# A nanobody against a Bacillus phosphotransferase-domain protein

A tyrosine on one helix marked the site on the target, an aminoglycoside phosphotransferase domain-containing protein from Bacillus sp. KH172YL63. The binder, a 117-residue nanobody, approached it with both loops and framework. All structures and outcomes here were predicted by computation, and none was measured.

Target sequence: MPVPIVHQVKEVDRYAVMVLDWVDGKTVVQHLLERPGDAHVIGGEFGEMQAALHRLPLNFEPSGEGDWLTAETPAEKELFIHLNTGDRSYLHLDYHPLNVMLSERGIIDWTNFALGDYRFDLARTLSILEIHGGQYFSEEVLHSFITGWKEGYKSKRGSIGKLTSYIAWAGERMKRDLGDSMDKEVEARIDDWVHKQRGEGF

Starting nanobody: QVQLQESGGGLVQAGGSLRLSCAASGSIAGLKLLGWYRQAPGKQRELVAVIYDTTGDYADSVKGRFTISRDNAKNTVYLQMDSLRPEDTAVYYCNAHKNNSFYKSYWGQGTQVTVSS

Numbered sequentially along each chain, without an antibody scheme, that tyrosine was Tyr136. Around it gathered the binder's Leu33 (CDR1), Leu47 (framework), and His97 and Phe102 (CDR3). Binder Tyr103 and Lys104 reached target Asp177, while CDR2 lay against the helix carrying target Gln30.

Each variant was made from the parent sequence, the best design so far, and its mutations were carried forward only if it did better.

## 1. Positions 33 and 103

With leucine 33 changed to histidine and tyrosine 103 to phenylalanine, the modelled interface deteriorated. The leucine had rested against target Leu98 and Tyr136, and the tyrosine had hydrogen-bonded to target Arg124 and Asp177. The variant could not be placed reliably, but added polarity or the missing hydroxyl could have been responsible.

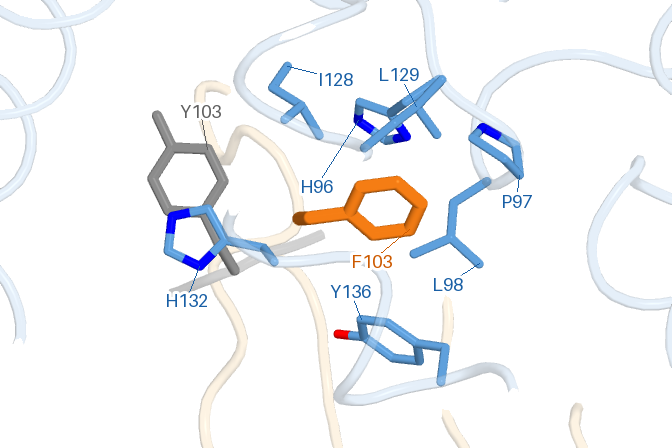
Tyrosine 103 to phenylalanine, with the old side chain gray, the new one orange, and target residues including Ile128, His132 and Tyr136 blue. These views use one predicted model apiece and draw its polar contacts as dashes; the description keeps to bonds found in a majority of the models.

## 2. Positions 102 and 103

Mutating phenylalanine 102 to glycine and tyrosine 103 to phenylalanine made the modelled interface deteriorate. Phe102 had nestled among target His96, Pro97, Leu98, Ile128 and Tyr136. Glycine would vacate that largely hydrophobic hollow and loosen CDR3, though the pose was uncertain and the hydroxyl at 103 was also gone.

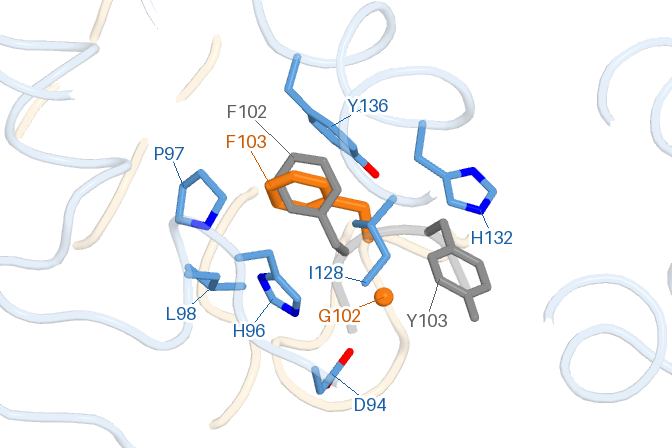
Phenylalanine 102 to glycine and tyrosine 103 to phenylalanine, with target His96, Leu98 and Tyr136.

## 3. Position 103

The modelled interface deteriorated on changing tyrosine 103 to tryptophan alone. No dependable pose emerged. The larger indole probably could not reproduce the tyrosine's bonds to target Arg124 and Asp177 while fitting between His132, Met174 and Leu178.

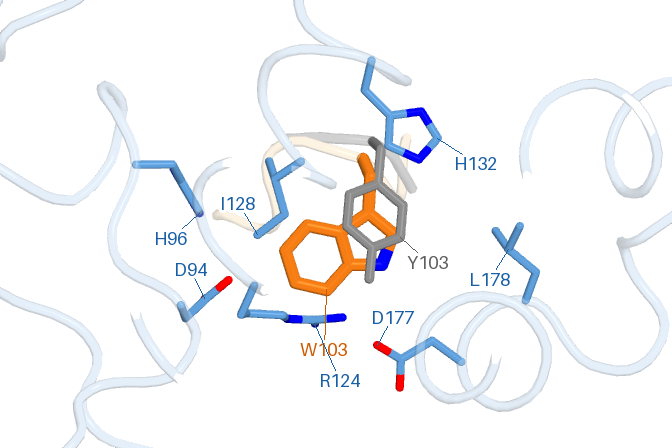
Tyrosine 103 to tryptophan, with target Arg124, His132 and Asp177.

## 4. Position 52

Tyrosine 52 to tryptophan left the modelled interface about as good as before, so the parent sequence stayed. The nanobody shifted, and this CDR2 position traded target Thr27, Gln30 and Leu98 for Trp22. Binder Tyr37 lost its hydrogen bond to target Gln135 while binder Trp107 gained one, suggesting that losses and gains cancelled.

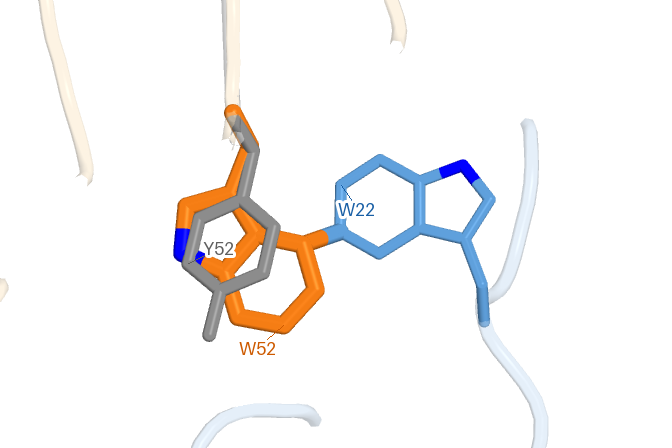
Tyrosine 52 to tryptophan beside target Trp22, with the old binder overlaid on the new pose.

## 5. Positions 95 and 101

This variant combined asparagine 95 to valine with serine 101 to tyrosine, and the modelled interface deteriorated. Asn95 had lacked a consistent target partner, and Ser101 had only grazed target Leu98. Those CDR3 contacts did not explain the loss, and the new pose was unreliable.

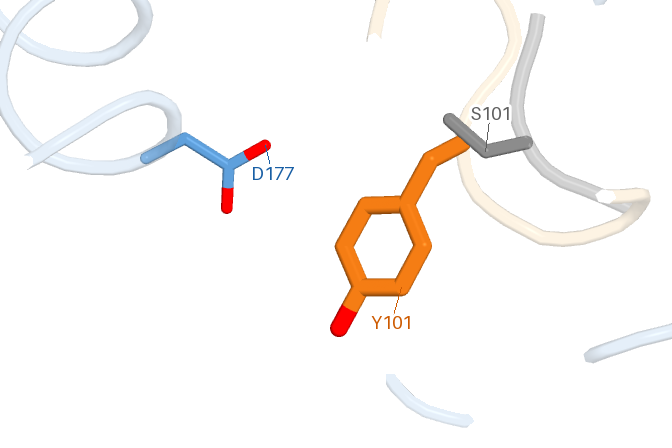
Serine 101 to tyrosine, with target Asp177.

## 6. Positions 52, 95 and 101

After tyrosine 52 to phenylalanine, asparagine 95 to aspartate and serine 101 to lysine, the modelled interface deteriorated sharply. Only Tyr52 had made substantial contact, around target Gln30. New charges in CDR3 may have been costly to bury, but without a credible pose this remained conjecture.

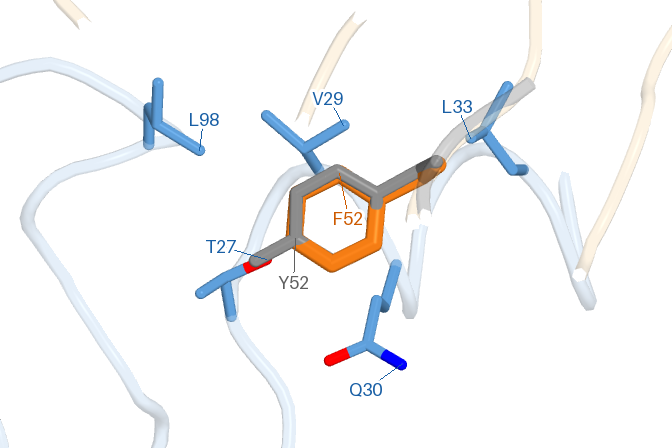
Tyrosine 52 to phenylalanine, with target Thr27, Gln30 and Leu98.

## 7. Positions 100 and 102

Asparagine 100 to leucine, paired with phenylalanine 102 to tyrosine, caused the modelled interface to deteriorate. Asn100 had merely brushed the target loop around Asn99, whereas Phe102 had been well surrounded. An added hydroxyl might have suited that hollow poorly, although the variant's placement was too uncertain to tell.

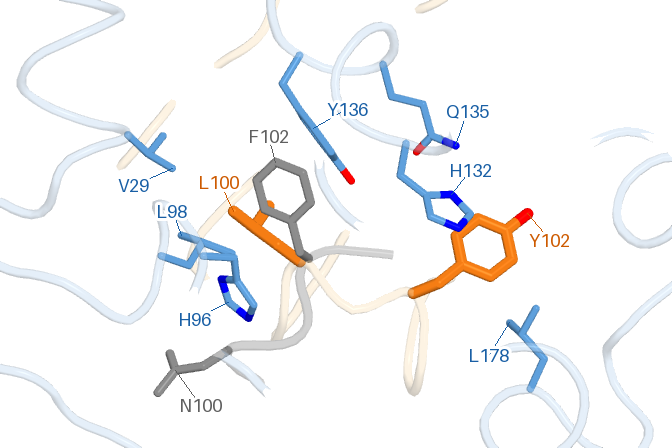
Asparagine 100 to leucine and phenylalanine 102 to tyrosine, overlaid on the parent's pose, with target His96, Leu98 and Tyr136.

## 8. Positions 33, 100 and 102

Leucine 33 went to tyrosine, asparagine 100 to aspartate and phenylalanine 102 to tryptophan; the modelled interface deteriorated. Binder Leu33 and Phe102 had both leaned on target Leu98 and Tyr136, so enlarging them together may have crowded that surface. No trustworthy pose was available to check this.

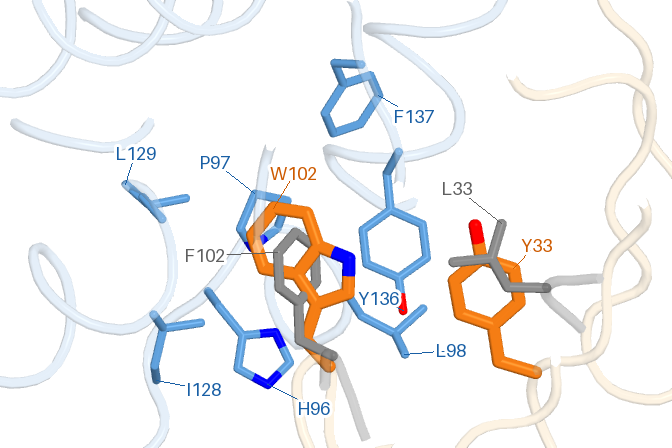
Leucine 33 to tyrosine and phenylalanine 102 to tryptophan, with target Leu98, Ile128 and Tyr136.

## 9. Positions 55, 97 and 101

With threonine 55 to histidine, histidine 97 to tryptophan and serine 101 to arginine, the modelled interface deteriorated. His97 had hydrogen-bonded to target Tyr136, while the other two had been peripheral. The new arrangement was unresolved, leaving a disrupted bond and excess bulk both plausible.

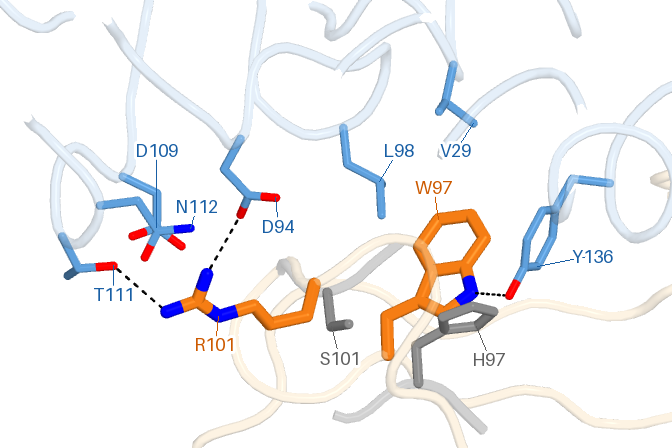
Histidine 97 to tryptophan and serine 101 to arginine, with target Leu98, Asp109 and Tyr136.

## 10. Positions 55, 100 and 103

Changing threonine 55 to arginine, asparagine 100 to glycine and tyrosine 103 to leucine made the modelled interface deteriorate severely. No convincing pose remained. Leucine could not supply the tyrosine's hydrogen bonds to target Arg124 and Asp177, a likely cost, though the other mutations may have contributed.

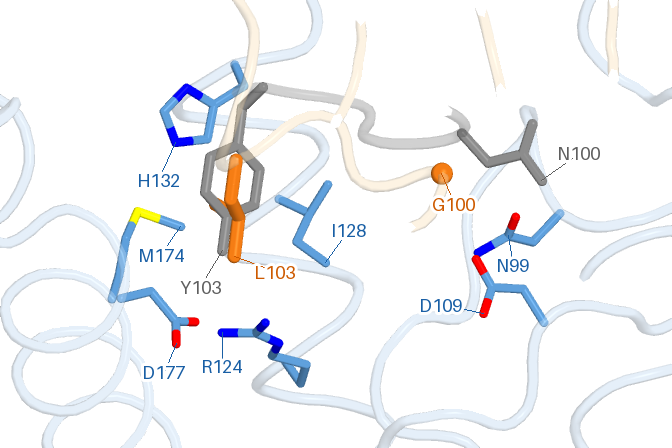
Tyrosine 103 to leucine and asparagine 100 to glycine, with target Asn99, Arg124 and Asp177.

## 11. Position 52

Tyrosine 52 to threonine improved the modelled interface and gave a new parent sequence. The small side chain let go of target Thr27, Gln30 and Leu98, and the nanobody shifted. In its framework, Tyr37 moved from target Gln135 to Tyr136, and Gln44 reached target Ser138 and hydrogen-bonded to the Glu139 backbone. The benefit presumably came from this repositioning.

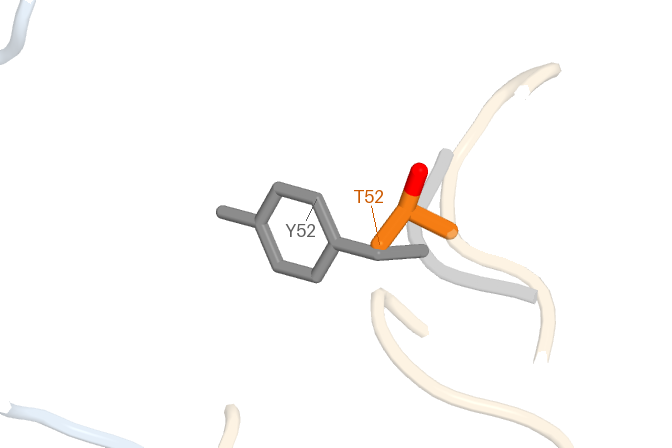
Tyrosine 52 to threonine, with the old binder overlaid on the new pose and no target residue near enough to draw.

## 12. Positions 52, 55 and 97

Threonine 52 back to tyrosine, threonine 55 to valine and histidine 97 to proline together improved the modelled interface, and all entered the parent sequence. In another shift of pose, Tyr52 hydrogen-bonded to target Thr27 and lay along Val29, Gln30 and Leu33. Val55, shaped like threonine but nonpolar, made new contact with target Leu33 and Glu34.

The proline kept the histidine's contact with target Leu98 but not Tyr136, and binder Tyr37 regained its bond to the Gln135 backbone. Fuller coverage of the helix by CDR2 may have helped, but no mutation was isolated.

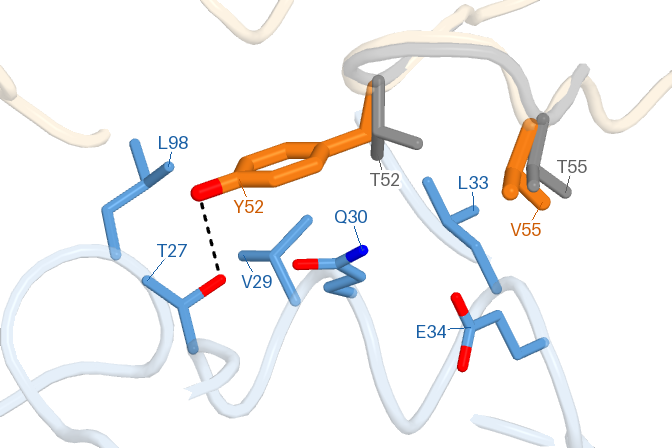
Threonine 52 to tyrosine and threonine 55 to valine, with target Thr27, Leu33 and Glu34 and the old binder overlaid on the new pose.

## 13. Positions 56 and 104

When glycine 56 was mutated to threonine and lysine 104 to proline, the modelled interface deteriorated. Position 104 exchanged a salt bridge with target Asp177 for contact with Ser181. Binder Asn95 gained a hydrogen bond to target Tyr136, while binder Asn100 lost one to the Leu98 backbone. Neither residue at 56 engaged the target consistently, but threonine might have strained CDR2.

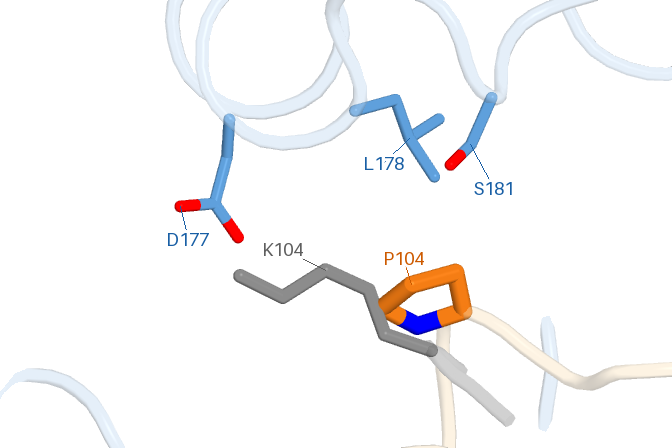
Lysine 104 to proline, with target Asp177, Leu178 and Ser181.

## 14. Positions 34 and 104

Leucine 34 to alanine, with lysine 104 to proline, improved the modelled interface, and both were kept. Proline again gave up the salt bridge for target Ser181, and binder Asn95 again bonded to Tyr136, which binder Val50 now also touched. Position 34 had no lasting target contact before or after, so any effect was probably indirect. The proline's partner mutation apparently decided the difference from the previous variant.

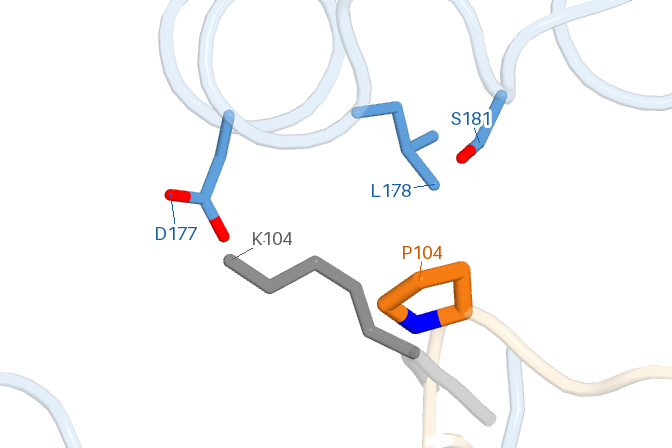
Lysine 104 to proline in this variant, with target Asp177, Leu178 and Ser181.

## 15. Positions 95, 104 and 106

Following asparagine 95 to arginine, proline 104 to threonine and tyrosine 106 to asparagine, the modelled interface deteriorated greatly. Arginine hydrogen-bonded to target Gln135 as well as Tyr136, but positions 104 and 106 left Ser181. Binder Phe102 lost target Leu98 and Phe137, and Tyr103 exchanged Leu178 for Ile128. The added polar bonds seemingly could not offset disturbed CDR3 packing.

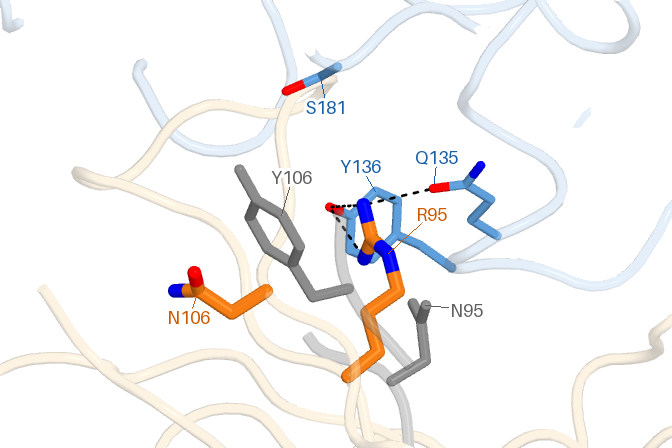
Asparagine 95 to arginine and tyrosine 106 to asparagine, with target Gln135, Tyr136 and Ser181.

## The final design and what the predictions favored

Variant 14 was the best overall, with a confidently modelled interface much improved over the start. It carried leucine 34 to alanine, threonine 55 to valine, histidine 97 to proline and lysine 104 to proline.

Final nanobody: QVQLQESGGGLVQAGGSLRLSCAASGSIAGLKLAGWYRQAPGKQRELVAVIYDTVGDYADSVKGRFTISRDNAKNTVYLQMDSLRPEDTAVYYCNAPKNNSFYPSYWGQGTQVTVSS

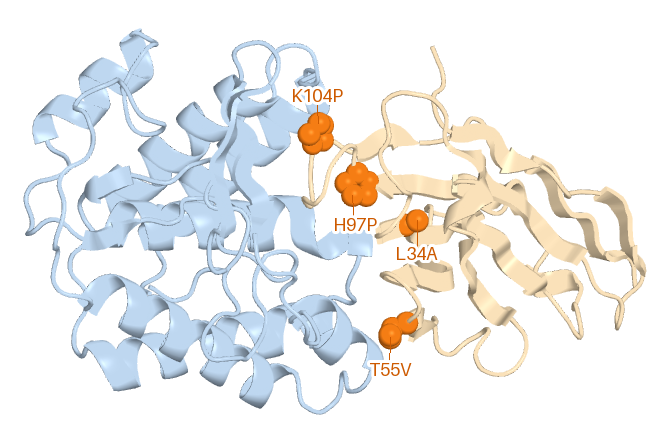
The final complex, with the target pale blue, the binder pale orange and side chains that differ from the start as orange spheres.

The predictions favored an aromatic pair in CDR3: phenylalanine at 102 for the hollow lined by target Leu98, Ile128 and Tyr136, and tyrosine at 103 to bond with Arg124 and Asp177. Target Tyr136 was best surrounded by the binder's nonpolar Leu33, Val50 and Pro97, with a hydrogen bond from Asn95, while binder Tyr37 and Ser105 held neighboring Gln135.

Binder Tyr52 and Val55 suited the helix around target Gln30, although position 52 tolerated other side chains through changes of pose. The salt bridge at 104 was dispensable when proline came with Ala34. The predictions argued against replacing 102 or 103, and more tentatively against rings at 33, charge at 95 or bulk at 101, which were only tried alongside other mutations.